The target was YrxA, from Lactobacillaceae.

Target sequence: MNTIKRRAAIKDELQNQKLISANQLARKYGVSRQTVVGDIALLRAQGEPIISTVNGYKYQEESTSYHGVVVCQHTFEQTREELENIISLGGEVVDVLIEHSVYGQIVGTLGLANQSDINDFMSRVKNENHKLLASLTNGIHLHNISCKDEAAFNKIQQRLDELGFLYHDKT

Starting minibinder: SLSPAEVRRRIREATERHGIAMRMIRLYKRRVRADRGLSDREKRRQVAHADRQMAKLSRGLIRYVEELLQ

Folding the sequences together gives this model.
Amino acid sequence: MNTIKRRAAIKDELQNQKLISANQLARKYGVSRQTVVGDIALLRAQGEPIISTVNGYKYQEESTSYHGVVVCQHTFEQTREELENIISLGGEVVDVLIEHSVYGQIVGTLGLANQSDINDFMSRVKNENHKLLASLTNGIHLHNISCKDEAAFNKIQQRLDELGFLYHDKT
Amino acid sequence: SLSPAEVRRRIREATERHGIAMRMIRLYKRRVRADRGLSDREKRRQVAHADRQMAKLSRGLIRYVEELLQ
Repeated sequence: MNTIKRRAAIKDELQNQKLISANQLARKYGVSRQTVVGDIALLRAQGEPIISTVNGYKYQEESTSYHGVVVCQHTFEQTREELENIISLGGEVVDVLIEHSVYGQIVGTLGLANQSDINDFMSRVKNENHKLLASLTNGIHLHNISCKDEAAFNKIQQRLDELGFLYHDKT
Repeated sequence: SLSPAEVRRRIREATERHGIAMRMIRLYKRRVRADRGLSDREKRRQVAHADRQMAKLSRGLIRYVEELLQ
């Protein structure tokens, strides 16, 4: 089996979400372990999401969720309501992006998936009284939202629009 | 019944806010493209979604400006 066919076969095997060691692949294709390590390195360089573990190689699992973005605008006092409505419709708030007048573009990782996460987040914002965090809740900001599918995302977006939290050029 | 000066002010404000929204979505797209944890297929999907959001916002700005100028 030539090198191109071997790498394609390795890719196909890994795409079935198998955990396969370099030694197992070397035995299967009749090549050295170092040849397999090279094959994996080339596949990664081509953009294949292969993960090395102590037990072998595996393909990074495809996301089982839909990711979408919303651009929001609301007051700080509306922050809890915004977050709770997203969560109640099955969304996770992955992050926030803002353009701050002093600090420029800022990305905050949030990872808010449930009420407990929201309560912890709101408590940290209150306790730290951090100027940067207060800016994240005022003016125009963007959220990356993870949810079950596009239909769930559309419901979240519609709810935020009905609440007046989506950015619109009309105001 | 808006004055010409008020129309110009509203257009300037809408354009400024629109620019902020566009720059944030472009930053998001750059982060998606650079994310080594995403497959090429998922990068393309998330970039395409972001482009649709940009187009939606741009159509909204155009409609708003057209209404102000009538």

Every structure and binding outcome here was predicted by computation, and none was measured.

## Variant 1: Gln46→Arg

The mutation Gln46→Arg, in the binder's second helix, was predicted to stabilize the complex. Glutamine had rested against the target's His67, and arginine kept that contact while adding a hydrogen bond to it. The longer side chain probably brought a donor within reach. This variant replaced the starting design as our reference, the best design so far.

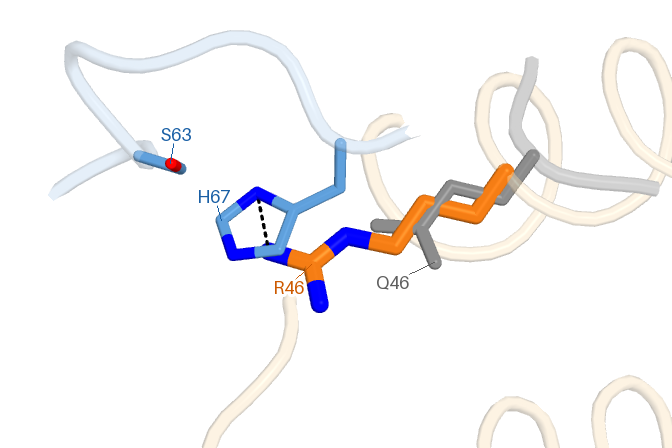
Gln46→Arg near target Ser63 and His67, with the old side chain gray, the new one orange and target residues blue. These views use one predicted model apiece and draw its polar contacts as dashes; the text counts only contacts that most of the models share.

## Variant 2: Arg46→Gly

At the same position, Arg46→Gly rendered the binder far less potent in predicted binding. Arginine's packing and hydrogen bond with target His67 were beyond anything glycine could offer, and glycine may also have loosened the helix. The variant could not be placed reliably on the target, so both explanations remained inferences. Arg46 stayed.

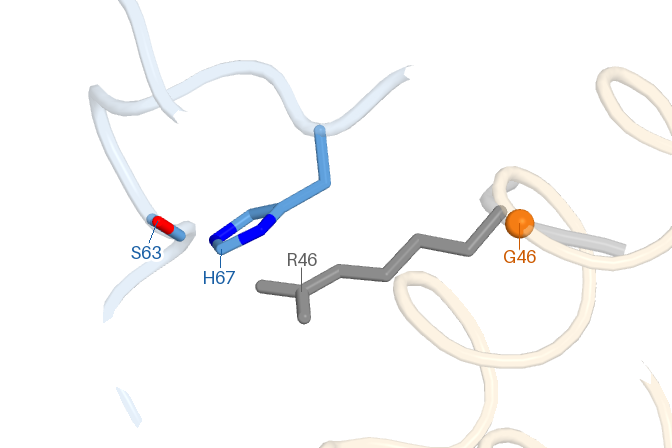
Arg46→Gly, with target Ser63 and His67.

## Variant 3: His49→Leu

Our calculations indicated that His49→Leu, a turn further along, strongly disfavored complex formation. Histidine had lain against the target's Tyr66, Gly68 and Phe153, hydrogen bonding to Tyr66 and the backbone of Val69. No trustworthy binding arrangement emerged for leucine, which presumably could not stand in for a flat, polar ring. We kept His49.

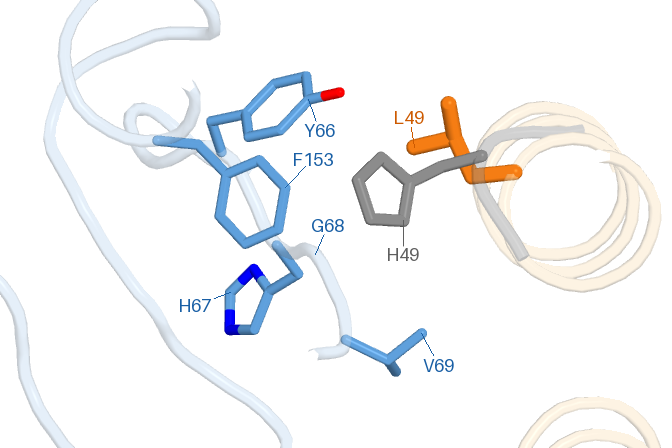
His49→Leu among target Tyr66, His67, Gly68, Val69 and Phe153.

## Variant 4: Met24→Leu

For Met24→Leu, in the first helix, the predicted change in binding was an increase. Methionine had nestled among the target's Ile98, Ile140, His141 and Leu142. Leucine touched all of these plus Leu97, and its branched, less flexible side chain may have fitted this largely hydrophobic patch better. Among several shifts elsewhere, binder Tyr28 gained contact with target Leu142. Leu24 joined the reference.

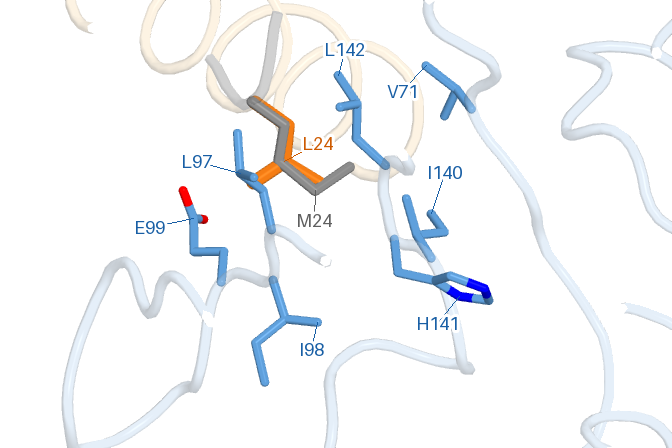
Met24→Leu, with target residues including Leu97, Ile98, Ile140, His141 and Leu142.

## Variant 5: Arg17→Pro

The modelled outcome of Arg17→Pro for engagement of the target was essentially no change. This first-helix arginine had touched target Ile140 and Tyr167, whereas proline reached only Tyr167. Proline usually strains a helix, but new contacts from binder His18 to target Asp169, and from binder Ile20 to target Glu99, may have compensated. The reference kept Arg17.

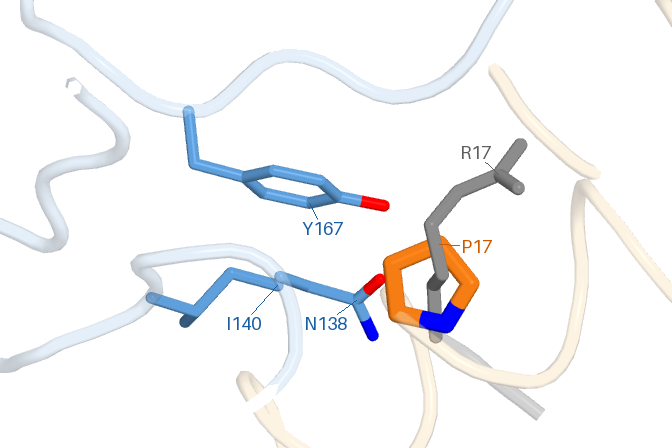
Arg17→Pro near target Asn138, Ile140 and Tyr167, with the old binder superimposed on the new pose.

## Variant 6: Gln53→Arg

What Gln53→Arg produced was much weaker predicted binding. From the second helix, glutamine had touched target Val69 and hydrogen bonded to its backbone and to Gln157. With arginine, the binder's placement was too uncertain to read new contacts from. A longer, charged side chain may have been hard to accommodate against the target's strand. Gln53 remained.

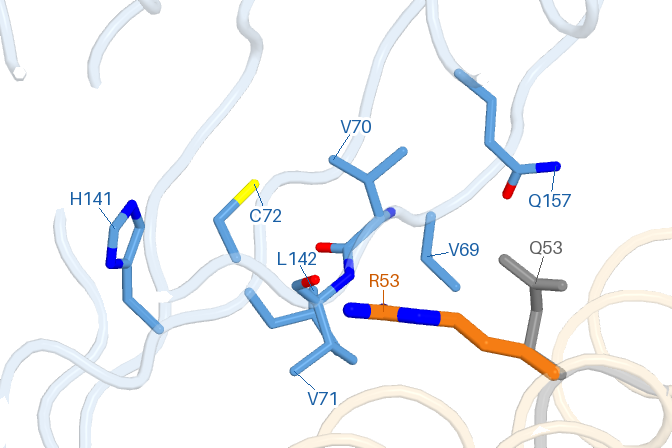
Gln53→Arg overlaid on the earlier pose, with target residues including Val69, Val71, Leu142 and Gln157.

## Variant 7: Leu61→His

Leu61→His, later in the second helix, stabilized the modelled complex. Leucine had leaned on target Asp169, hydrogen bonding to it only through the binder's backbone. Histidine bonded through its side chain, plausibly a better partner for a carboxylate than a hydrocarbon was. Although binder Arg45 lost its contacts with target Tyr66 and His67, this became the reference.

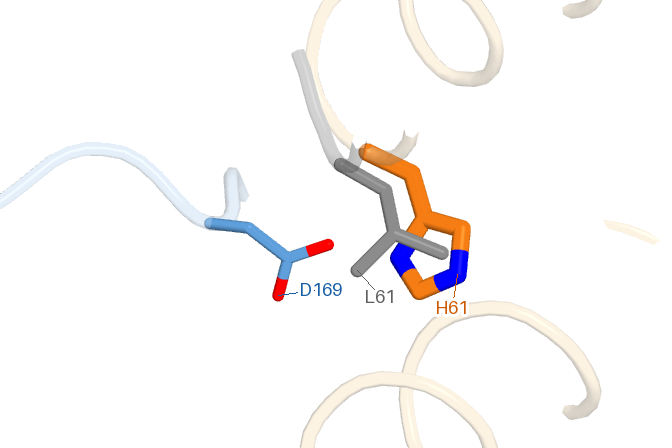
Leu61→His beside target Asp169.

## Variant 8: His61→Ile

Relative to that reference, His61→Ile was expected to make the binder less potent. The hydrogen bond to target Asp169 disappeared, and isoleucine only grazed that residue. A new salt bridge from binder Arg41 to target Glu62 apparently did not make up the difference. Both aliphatic side chains had fared worse than histidine, suggesting a preference for polarity here, and His61 stayed.

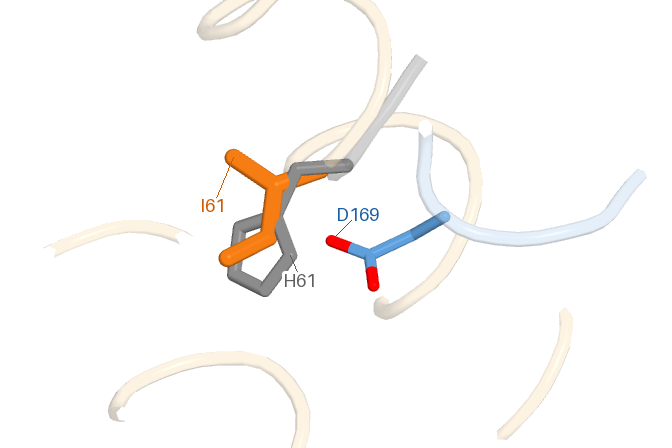
His61→Ile beside target Asp169.

## Variant 9: Tyr64→Asn

Our calculations indicated that Tyr64→Asn, toward the end of the second helix, was roughly neutral for complex formation. Tyrosine had rested on target Asp169, while asparagine touched both Asp169 and Lys170 and hydrogen bonded to the Asp169 backbone. Meanwhile, binder His61 lost its bond to Asp169, and binder Leu57 its contact with target Val71. Gains and losses seemed to cancel, and we kept Tyr64.

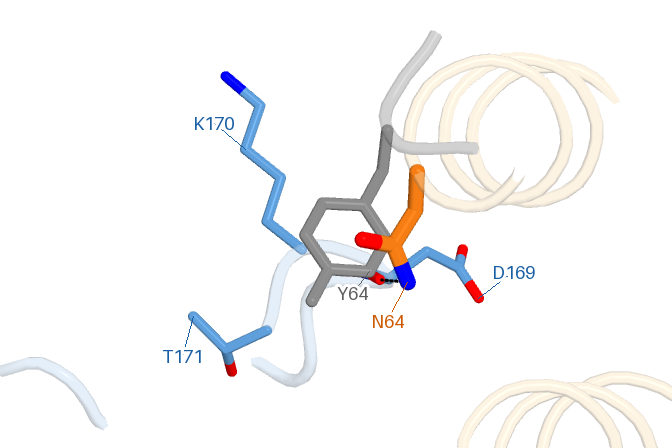
Tyr64→Asn, with target Asp169, Lys170 and Thr171.

## Variant 10: Arg23→Phe

Back in the first helix, the computed change in binding for Arg23→Phe was a decrease. Arginine had formed a salt bridge with target Glu99. Phenylalanine lay against Glu99 and Gln105 but offered no charge, and binder Arg30 lost its hydrogen bond to Gln105. Packing seemed a poor substitute for charge pairing on this polar surface, so Arg23 was retained.

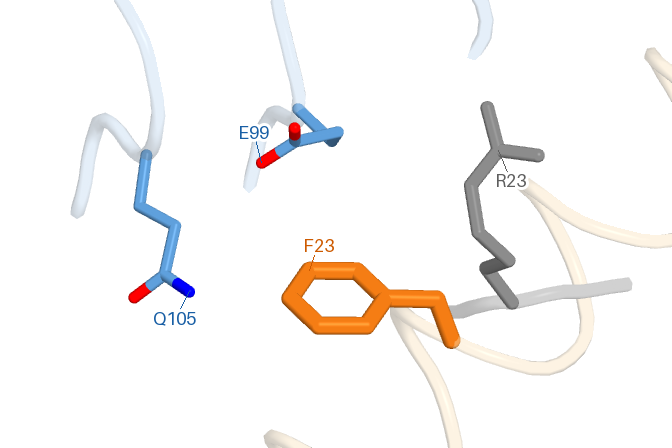
Arg23→Phe near target Glu99 and Gln105.

## Variant 11: Arg12→Ala

The predicted outcome of Arg12→Ala for engagement of the target was an improvement. Neither residue made lasting contact with the target from this first-helix position, so direct contacts did not explain it. The backbone of binder Arg23 did gain a hydrogen bond to target Gln105, and alanine's liking for helices might have contributed indirectly. Ala12 was carried into the reference.

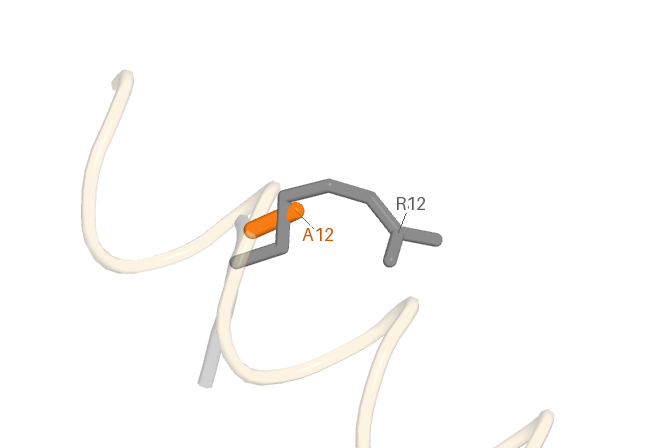
Arg12→Ala, with no target residue near enough to be drawn.

## Variant 12: Gln53→Val

What Gln53→Val produced was practically unaltered predicted binding. Valine gave up glutamine's hydrogen bonds to the target's Val69 backbone and Gln157, and merely brushed Val69 and Val71. Binder His49 also lost its bond to target Tyr66, and binder Ile25 its contact with target Leu142. Glutamine's bonds thus looked dispensable, pointing to size or charge as arginine's earlier problem. The reference kept Gln53.

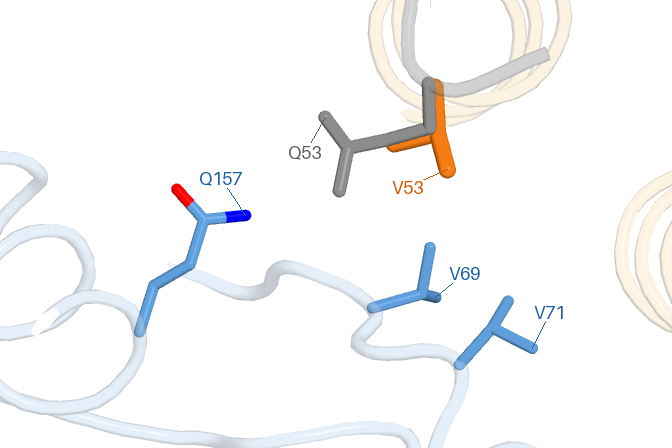
Gln53→Val, with target Val69, Val71 and Gln157.

## Variant 13: Glu67→Asp

Glu67→Asp, near the binder's C-terminus, left the modelled complex about as stable as before. Glutamate had touched target Thr171, which the shorter aspartate no longer reached consistently. The bond from binder Arg23's backbone to target Gln105 also went, suggesting that neither contact counted for much. We did not carry this mutation forward.

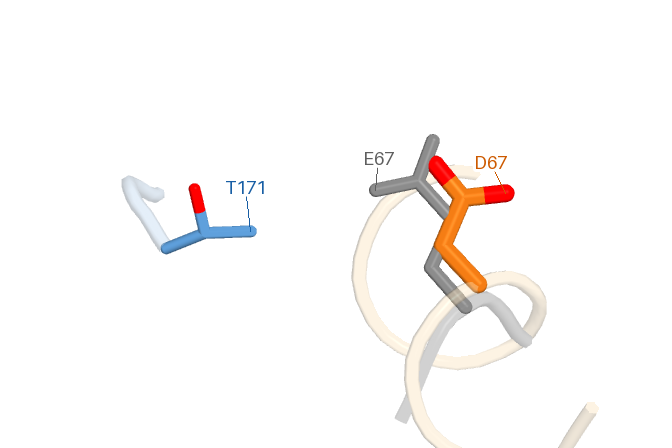
Glu67→Asp beside target Thr171.

## Variant 14: Ala21→Tyr

Ala21→Tyr, in the first helix, was predicted to render the binder far less potent. Alanine had sat against target Tyr167, and tyrosine reached Val71 as well. Binder Arg17 gained a hydrogen bond to Tyr167, but binder His18 and Leu57 lost their hold on that residue, and His61 its bond to target Asp169. The large ring probably crowded a close-fitting site. Ala21 stayed.

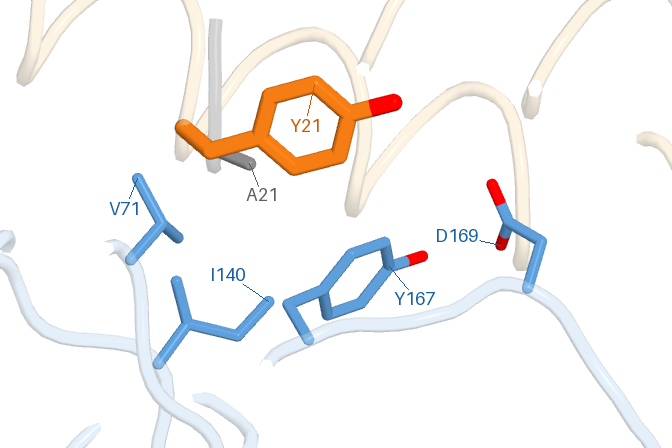
Ala21→Tyr among target Val71, Ile140, Tyr167 and Asp169.

## Variant 15: His18→Met

Our calculations indicated that His18→Met, also in the first helix, disfavored complex formation. Methionine preserved the hydrogen bond from the binder's backbone to target Tyr167 and added packing against that residue. Binder Arg23 lost its backbone bond to target Gln105, but that loss had been tolerated with Glu67→Asp, so the contacts left this result unexplained. The reference kept His18.

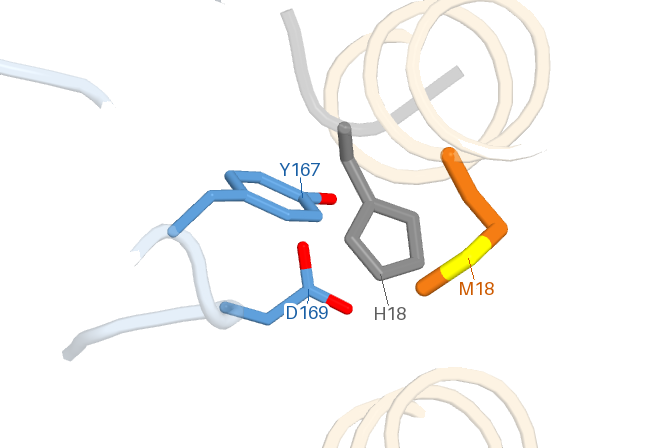
His18→Met near target Tyr167 and Asp169.

## What the predictions favored

The best design overall carried Arg12→Ala + Met24→Leu + Gln46→Arg + Leu61→His. It was predicted to bind far better than the start, with a confidently modelled interface.

Final sequence: SLSPAEVRRRIAEATERHGIAMRLIRLYKRRVRADRGLSDREKRRRVAHADRQMAKLSRGHIRYVEELLQ

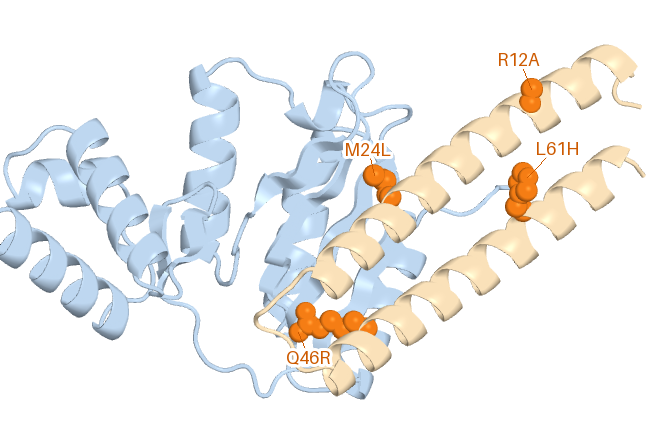
The whole final complex, with the target pale blue, the binder pale orange and the side chains that differ from the start as orange spheres.

So what did this target want? On the binder's first helix, the predictions favored leucine at 24 against the target's hydrophobic patch of Leu97, Ile98, Ile140 and Leu142. Binder Ile25, Leu27 and Tyr28 extended that packing, though they were never varied. The predictions also favored a small residue at 21 against target Tyr167 and a positive charge at 23 opposite target Glu99. Histidine at 18 and alanine at 12 were preferred for less clear reasons.

On the second helix, they favored polar side chains able to hydrogen bond: arginine at 46 for target His67, histidine at 49 for the target strand around Tyr66 and Val69, and histidine at 61 for target Asp169.

Binder positions 17, 64 and 67 each tolerated the one replacement tried, and 53 accepted valine. The choices to avoid, according to the predictions, were above all a bulky ring at 21, glycine at 46, leucine at 49 and arginine at 53, followed by hydrophobic replacements at 18, 23 and 61.